The target is a helix-turn-helix domain-containing protein from Chromobacterium.

Target sequence: MTLNTLPIPRTLSTGEFAQAIGLQPQTIRKTYSKNGHALGIRPKKLPNGKLRWLEEDIVRLLKGDAV

Starting antibody Fv, numbered sequentially along each chain: VH: QVQLVQSGAEVKKPGSSVKVSCKASGGFSHYYNFGWVRQAPGQGLEWVGSVISYNGKTNYARKFQGRVTITADKSSNIAYMELTSLRFEDTAVYYCARVLGPYDIPLGPYYQKLISVWGQGTTVTVSS VL: QSALTQPPSASGSPGQSVTISCTGTYNNIGKYNSVSWYQQHAGKVPKLMIFEDDIRYSGVPDRFSGSKSGNTASLTVSGLQAEDEADYYCSSYDSSTNGLVFGGGTKLTVL

Predicted structure:
Amino acid sequence: MTLNTLPIPRTLSTGEFAQAIGLQPQTIRKTYSKNGHALGIRPKKLPNGKLRWLEEDIVRLLKGDAV
Amino acid sequence: QVQLVQSGAEVKKPGSSVKVSCKASGGFSHYYNFGWVRQAPGQGLEWVGSVISYNGKTNYARKFQGRVTITADKSSNIAYMELTSLRFEDTAVYYCARVLGPYDIPLGPYYQKLISVWGQGTTVTVSS
Amino acid sequence: QSALTQPPSASGSPGQSVTISCTGTYNNIGKYNSVSWYQQHAGKVPKLMIFEDDIRYSGVPDRFSGSKSGNTASLTVSGLQAEDEADYYCSSYDSSTNGLVFGGGTKLTVL
């Protein structure tokens, strides 16, 4: 489903994601390494190996509304 | 970094009410799901309920239904828990909590709900 | 009564392993809901140790491990150390109430 948002979705680094939810970045990296996702979210992996997390997914996680 | 700072200790008489506050700091705090957990002296952790700051939606444990009101002011990022008709057994430390989820874990029907950040706690003492 | 059942106490000698059980019902662990574990030292606030059944939070030593089978989750502490003496609580999403539930807690004593 496409949200009524900007043409290019906003994304966060793993450090910014961790800060937003009150967890350590290393926890998110370890969970991603094990499962391919963390906290129910699949990030984009850039060619340089860095992970990007969609802001809309993080907001959904923070709100805690049912999926 | 997310922090939850709670209001100070309260001493109350039976039959009265108490209102505890919890101020959140950090980005995205206006979307927070605030939980409340209490712990009576020498006892375990007990879920009280939660509120979603963004829309005011609440969840109350059945034990507290009818006596508890949990609210949030998203413009100030402060959540409140009010407990009425206080009894001696309501003496406890009341923790504010940053609640994540429920979220589903891919490749299964697994759901997780957890507390990522705890407040420092507010001691409420009910005595005559 | 706690919605999740834990033994009230557990003990072990330094270097040994101890396992703490957490048994739920159909509406929580039995409905495939994942378990988190919290550690609380005396007089301190609880802190997250394990979530999603077996994922260690950052800074939690490898000697802490979690597992789940059916309606029962387990926290195992291997290589027991004095600082592991604390209360341990399991927790799960409860589908029937849309809330969070806790076990009654287990006091772990290091002999």
């Amino acid at each position: 489903m496409t949200l009524n948002t900007l043409p290019i979705p906003r994304t966060l680094s793993t450090g910014e994601f961790a800060q937003a939810i009150g967890l350590q970045p290393q926890t998110i990296r370890k969970t991603y390494s094990k499962n391919g996702h963390a906290l129910g979210i699949r990030p984009k992996k850039l060619p340089n190996g860095k992970l990007r997390w969609l802001e809309e997914d993080i907001v959904r996680l923070l709100k805690g509304d049912a999926v | 970094q997310v922090q939850l700072v709670q209001s100070g200790a309260e001493v109350k008489k039976p039959g009265s009410s108490v209102k505890v506050s919890c101020k959140a700091s950090g980005g995205f705090s206006h979307y927070y799901n605030f939980g409340w957990v209490r712990q009576a002296p020498g006892q375990g952790l007990e879920w009280v309920g939660s509120v979603i700051s963004y829309n005011g939606k609440t969840n109350y444990a059945r034990k507290f239904q009818g006596r508890v009101t949990i609210t949030a002011d998203k413009s100030s990022n402060i959540a409140y828990m009010e407990l009425t008709s206080l009894r001696f057994e309501d003496t406890a430390v009341y923790y504010c909590a940053r609640v994540l989820g429920p979220y589903d874990i891919p490749l299964g029907p697994y759901y997780q709900k957890l507390i990522s950040v705890w407040g420092q706690g507010t001691t409420v003492t009910v005595s005559s | 009564q706690s919605a999740l059942t834990q033994p009230p106490s557990a003990s072990g000698s330094p270097g040994q392993s101890v396992t703490i059980s957490c048994t739920g019902t159909y509406n929580n662990i039995g409905k495939y809901n994942s378990v988190s574990w919290y550690q609380q030292h005396a007089g301190k606030v609880p802190k997250l140790m394990i979530f999603e059944d077996d994922i260690r939070y950052s800074g939690v030593p490898d000697r802490f491990s979690g597992s789940k089978s059916g309606n029962t989750a387990s926290l195992t502490v291997s290589g027991l150390q004095a600082e592991d003496e604390a209360d341990y609580y399991c927790s799960s999403y409860d589908s029937s109430t849309n809330g969070l539930v806790f076990g009654g807690g287990t006091k772990l004593t290091v002999l």

Nothing here was measured; all structures and outcomes are computed predictions.

The first candidate makes the heavy-chain change S29K in CDR-H1, where Ser29 has no steady target contact. Can you say whether it raises binding?

Result: It does in the prediction, and S29K is kept. Lys29 forms a salt bridge with target Glu55, the likely source of the gain. Elsewhere, heavy-chain Tyr54 gains a hydrogen bond to target Asp65, while heavy-chain Leu100 leaves target Leu61.

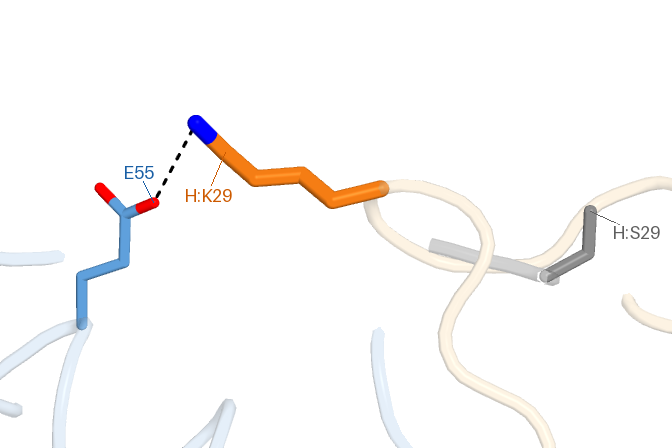
Heavy-chain S29K on the new pose, with the old side chain gray, the new one orange and target Glu55 blue. Here and below, any dashes link polar atoms that lie close in one sampled model; only those that persist from model to model count as bonds in the text.

Heavy-chain Ile105, in CDR-H3, only grazes target His37. Does I105P leave binding unchanged?

Result: No, predicted binding goes down. Pro105 rests on target Gly40 and the loop gains other contacts, but heavy-chain Ile52, Pro102 and Pro106 lose target Asp65, Val67 and His37, respectively. Proline's rigid backbone may reshape the loop unfavorably.

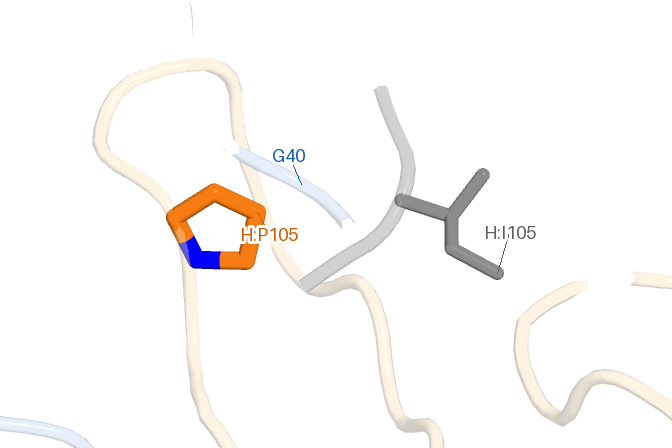
Heavy-chain I105P, overlaid on the new pose, with target Gly40.

Heavy-chain Tyr54, in CDR-H2, lies against target Lys63 and Asp65 and hydrogen-bonds to the latter. Would you expect Y54E to help engagement?

Result: No, it should hinder it. Glu54 makes a salt bridge with target Lys63, but both it and heavy-chain Ile52 lose target Asp65. The charge pair apparently cannot replace the ring's packing and hydrogen bond.

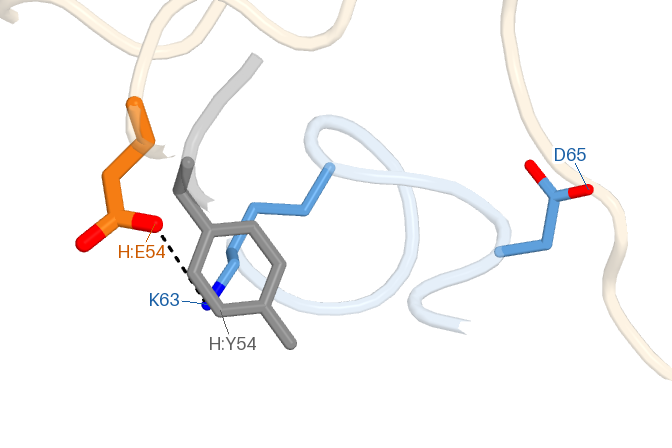
Heavy-chain Y54E with target Lys63 and Asp65.

The next candidate changes the same tyrosine along with heavy-chain Leu100, a CDR-H3 residue touching target Ile21. Would the antibody bind better or worse after Y54K and L100Y?

Result: Far worse, by prediction. No reliable bound arrangement emerges, so contacts cannot explain the loss, and neither change can be blamed alone.

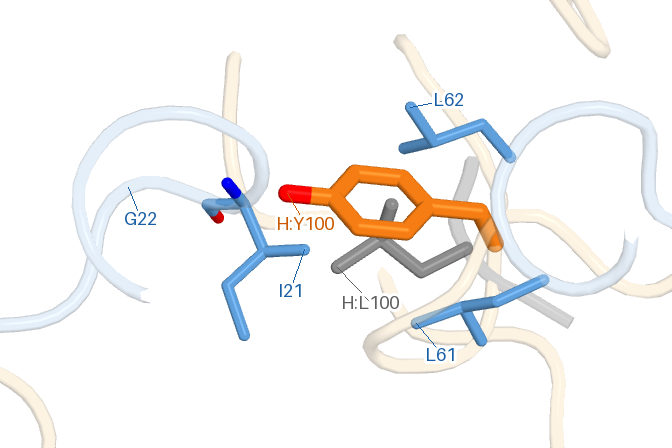
Heavy-chain L100Y on the earlier pose, with target Ile21, Gly22, Leu61 and Leu62.

Heavy-chain Asn33, in CDR-H1, brushes target Leu62 and Gly64. Does N33R raise binding?

Result: It doesn't; predicted binding falls sharply, and the antibody's placement becomes uncertain. A long, positive side chain may be hard to accommodate so near target Lys63.

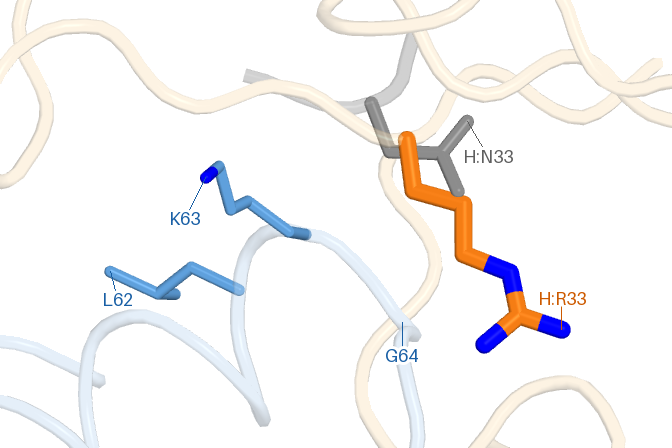
Heavy-chain N33R with target Leu62, Lys63 and Gly64.

Heavy-chain Gly101, in CDR-H3, lightly touches target Leu61 and Gly64, while light-chain Arg56, in CDR-L2, sits near the like-charged target Lys30. Do heavy-chain G101A and light-chain R56L together leave binding unchanged?

Result: No, computed binding drops steeply, leaving no dependable model of the complex. Removing a repulsion sounds helpful, but any such benefit is outweighed, and the two changes cannot be separated here.

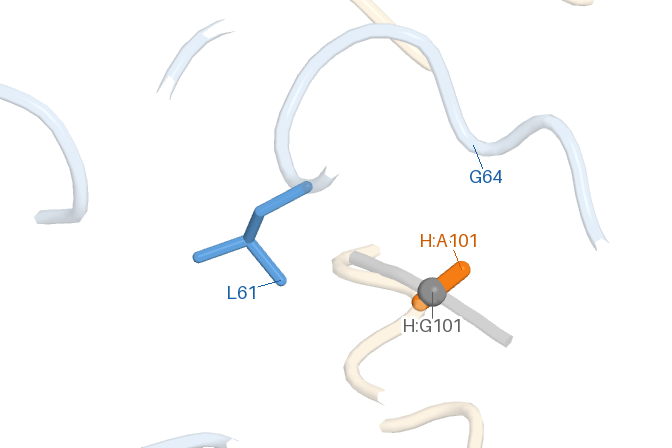
Heavy-chain G101A with target Leu61 and Gly64.

Another candidate replaces that glycine and heavy-chain Lys29, the partner of target Glu55. Would you expect heavy-chain K29D and G101Q to help engagement?

Result: No, they should hinder it severely. With no trustworthy pose, the reasons are guesses: aspartate may repel target Glu55, and glutamine may crowd the loop.

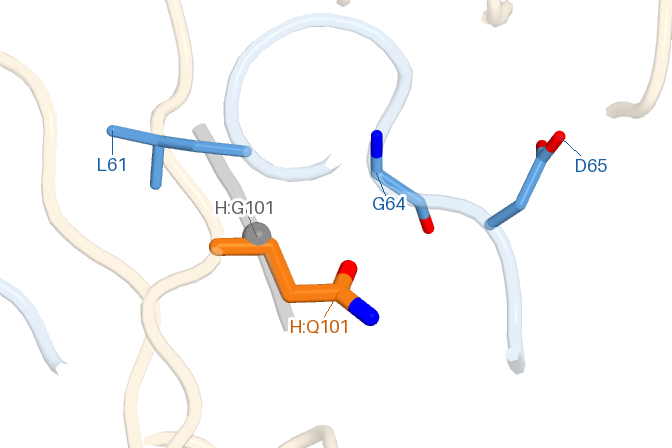
Heavy-chain G101Q with target Leu61, Gly64 and Asp65.

Heavy-chain Phe28, in CDR-H1, nestles among target Leu12, Ala20, Glu55, Val59 and Leu62. Light-chain Ser58, in CDR-L2, touches target Gln24. Would binding be better or worse after heavy-chain F28E and light-chain S58L?

Result: Much worse in the model, which finds no convincing complex. Putting a negative charge into a largely hydrophobic patch is a plausible cause, though the light-chain change may contribute.

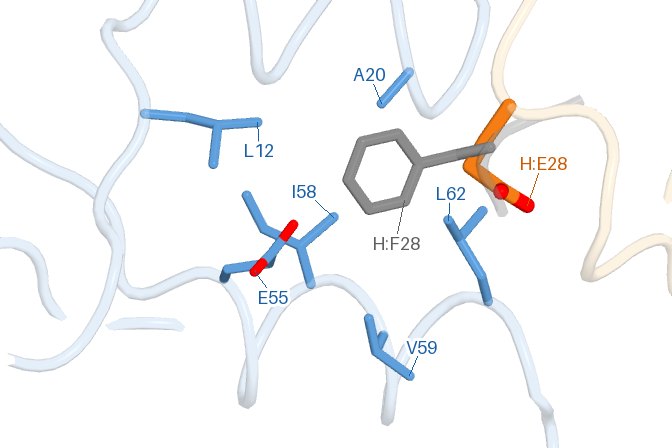
Heavy-chain F28E with target Leu12, Ala20, Glu55, Ile58, Val59 and Leu62.

Now heavy-chain Gly101, beside target Leu61 and Gly64, changes alone. Can you say whether G101T raises binding?

Result: It doesn't; it greatly lowers predicted binding and leaves the pose unresolved. All three candidates replacing this glycine fare badly, and this one isolates the position. The loop probably needs glycine's small size or backbone freedom.

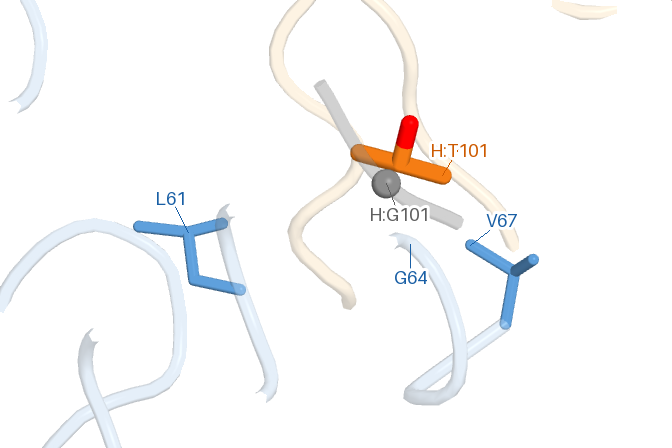
Heavy-chain G101T with target Leu61, Gly64 and Val67.

In the best design so far, heavy-chain Tyr54 still contacts target Lys63 and Asp65. Does Y54R leave binding unchanged?

Result: No, modelled binding goes down. Arginine could in principle pair with target Asp65, yet it finds no stable partner, and heavy-chain Ile52 loses that aspartate too. Since both charges do worse, this site seems to prefer the neutral ring.

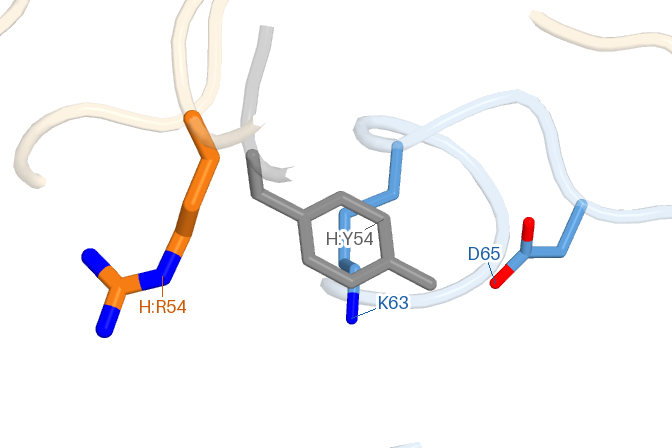
Heavy-chain Y54R with target Lys63 and Asp65.

Heavy-chain Tyr103, in CDR-H3, lies across target Leu39, Gly40 and Leu61. Would you expect Y103L to help engagement?

Result: No, it is predicted to hinder it greatly, and the antibody can no longer be placed reliably. Hydrophobic character alone seems insufficient; spanning this surface may take a broad, flat ring.

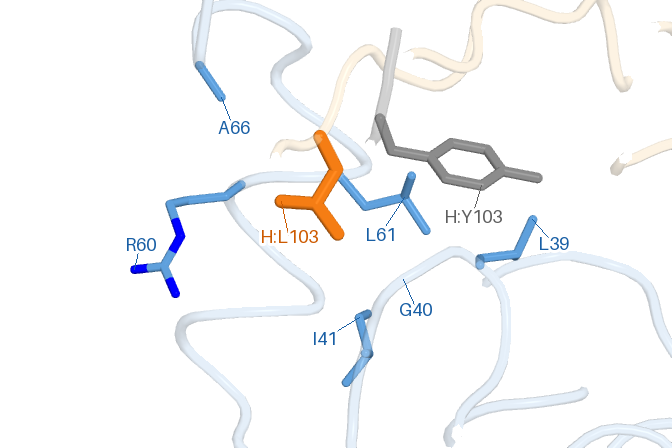
Heavy-chain Y103L with target Leu39, Gly40, Ile41, Arg60, Leu61 and Ala66.

Heavy-chain Lys29 still pairs with target Glu55. Would the antibody bind better or worse after K29T?

Result: Worse, according to the prediction. Thr29 makes no lasting contact, and heavy-chain Ile52 loses target Asp65. Like the original serine, threonine is short and neutral, which supports the idea that lysine's reach and charge matter.

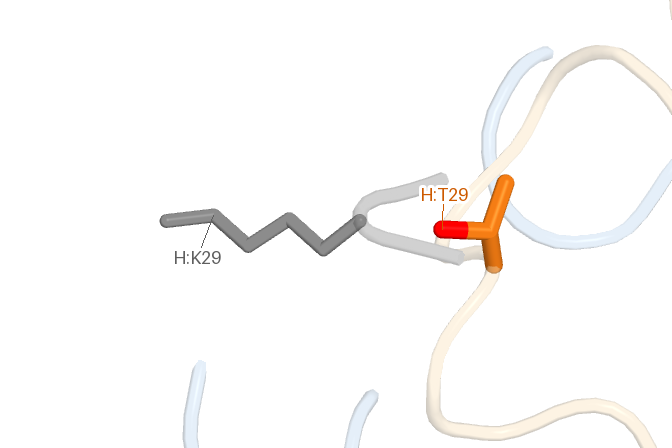
Heavy-chain K29T on the new pose, with no target residue near enough to draw.

Light-chain Tyr57, in CDR-L2, rests against target Leu23. Does Y57L raise binding?

Result: It does in the model, and Y57L joins heavy-chain S29K in the best design so far. Leu57 only skims target Leu23, Thr27 and Lys30, so the contacts do not explain the gain.

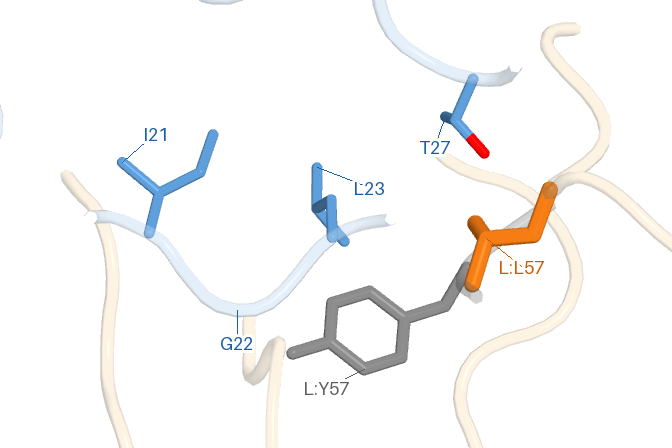
Light-chain Y57L with target Ile21, Gly22, Leu23 and Thr27.

Heavy-chain Ile52, in CDR-H2, leans on target Lys63, and heavy-chain Asp104, in CDR-H3, grazes target Gly40 and Val67. Do I52L and D104N leave binding unchanged?

Result: Yes, predicted binding is about the same, and neither is kept. Leu52 still meets target Lys63 and Asn104 still brushes target Gly40, as might be expected from replacements of similar size.

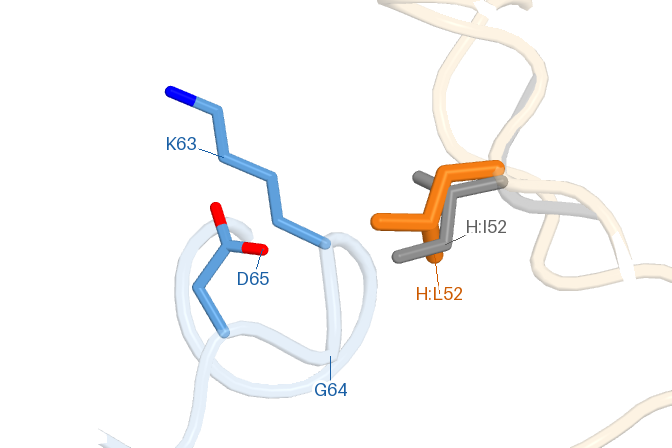
Heavy-chain I52L with target Lys63, Gly64 and Asp65.

Heavy-chain Asn33 lightly touches target Leu62 and Gly64, while heavy-chain Pro109, in CDR-H3, has no steady target contact. Would you expect N33I and P109T to help engagement?

Result: Yes, they should help, and both carry forward. Ile33 packs against target Lys63 as heavy-chain Ile52 lets go of it, and heavy-chain Tyr54 picks up packing with target Asp65. Isoleucine may suit the lysine's hydrocarbon stem better than asparagine or arginine does. Thr109 stays off the target but could alter the loop, so neither change gets sole credit.

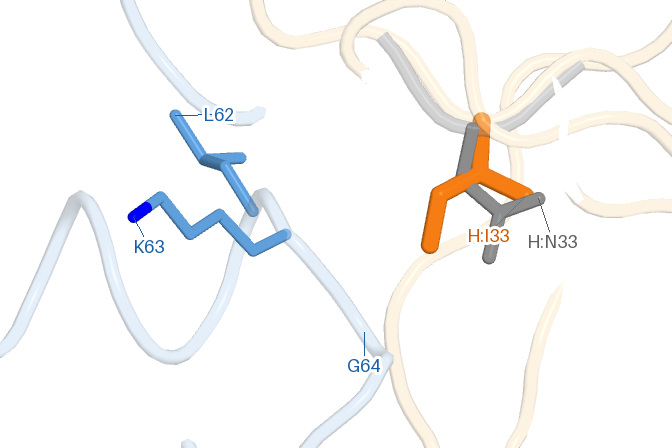
Heavy-chain N33I with target Leu62, Lys63 and Gly64.

Heavy-chain Arg98, in CDR-H3, hydrogen-bonds to the backbone of target Ala20. Would the antibody bind better or worse after R98Y?

Result: Better, by prediction, and R98Y is kept. Tyr98 preserves the hydrogen bond and adds packing against target Ile21, which probably accounts for the gain.

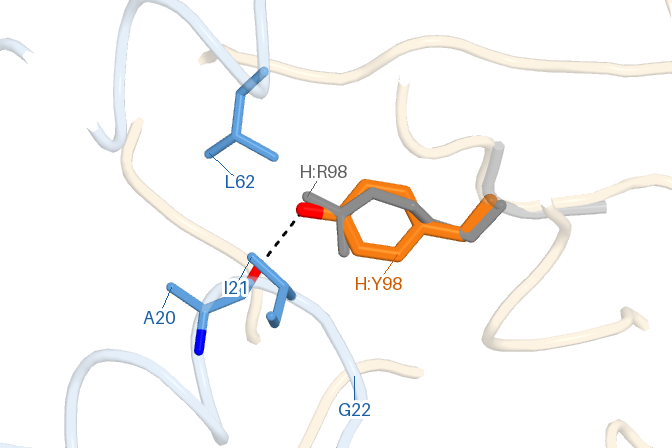
Heavy-chain R98Y with target Ala20, Ile21, Gly22 and Leu62.

Heavy-chain Ser116, in CDR-H3, hydrogen-bonds to the backbone of target Ile21 and touches target Gly22 and Leu23. Can you say whether S116T raises binding?

Result: It doesn't; computed binding is essentially flat, and serine stays. Threonine keeps the hydroxyl and the same contacts, and its extra methyl group apparently adds little.

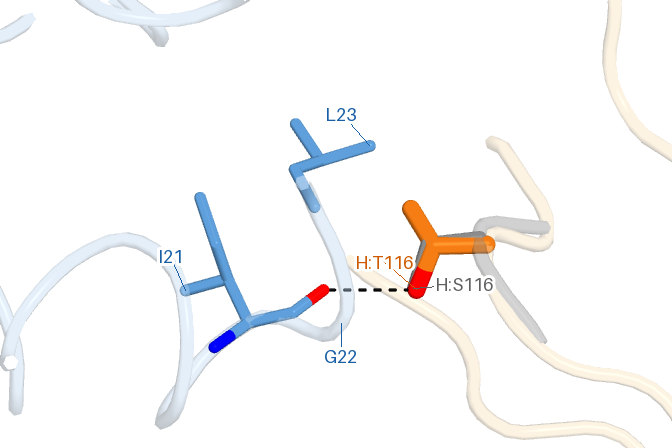
Heavy-chain S116T with target Ile21, Gly22 and Leu23.

Heavy-chain Tyr31, in CDR-H1, covers Val59, Leu62 and Lys63 on a target helix. Does Y31N leave binding unchanged?

Result: No, predicted binding goes down. Asn31 retains only target Leu62, presumably because it is too small and polar to cover the same surface.

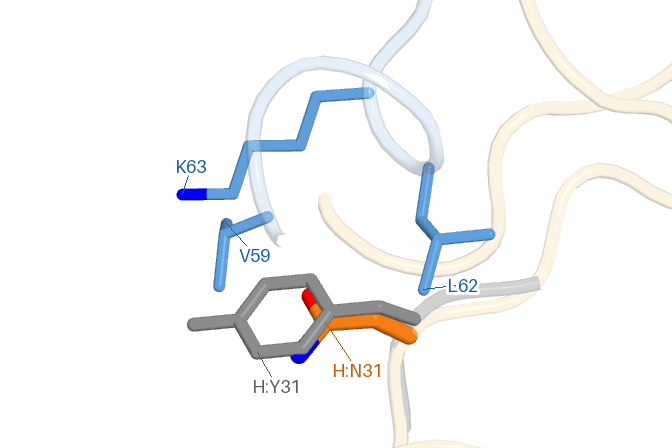
Heavy-chain Y31N with target Val59, Leu62 and Lys63.

The best design overall carries heavy-chain S29K, N33I, R98Y and P109T with light-chain Y57L. It is predicted to bind far better than the start, with a confidently modelled interface.

Final sequence: VH: QVQLVQSGAEVKKPGSSVKVSCKASGGFKHYYIFGWVRQAPGQGLEWVGSVISYNGKTNYARKFQGRVTITADKSSNIAYMELTSLRFEDTAVYYCAYVLGPYDIPLGTYYQKLISVWGQGTTVTVSS VL: QSALTQPPSASGSPGQSVTISCTGTYNNIGKYNSVSWYQQHAGKVPKLMIFEDDIRLSGVPDRFSGSKSGNTASLTVSGLQAEDEADYYCSSYDSSTNGLVFGGGTKLTVL

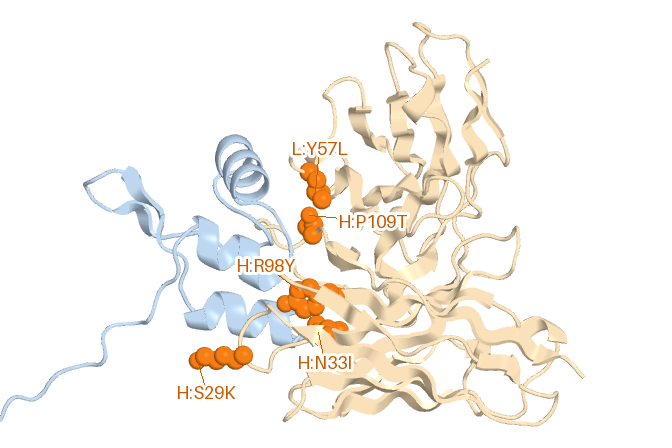
The final complex, with the target pale blue, the antibody pale orange and side chains that differ from the start as orange spheres.

Against this target, the predictions favor aromatic rings on largely hydrophobic surfaces: heavy-chain Phe28 and Tyr31 around target Val59 and Leu62, heavy-chain Tyr103 across target Leu39, Gly40 and Leu61, and heavy-chain Tyr98 at target Ala20 and Ile21. Around these, they favor heavy-chain Lys29 reaching target Glu55, and heavy-chain Tyr54 and Ile33 beside target Lys63, though that isoleucine is tested only alongside P109T. Either serine or threonine at heavy-chain position 116 supplies a hydroxyl to the target backbone, and leucine is preferred over tyrosine at light-chain position 57.

The predictions argue against shrinking heavy-chain Tyr31 or Tyr103, and against a charge at heavy-chain position 54, arginine at 33 or proline at 105. They also favor keeping heavy-chain Gly101, a reminder that a residue with little target contact can still matter greatly.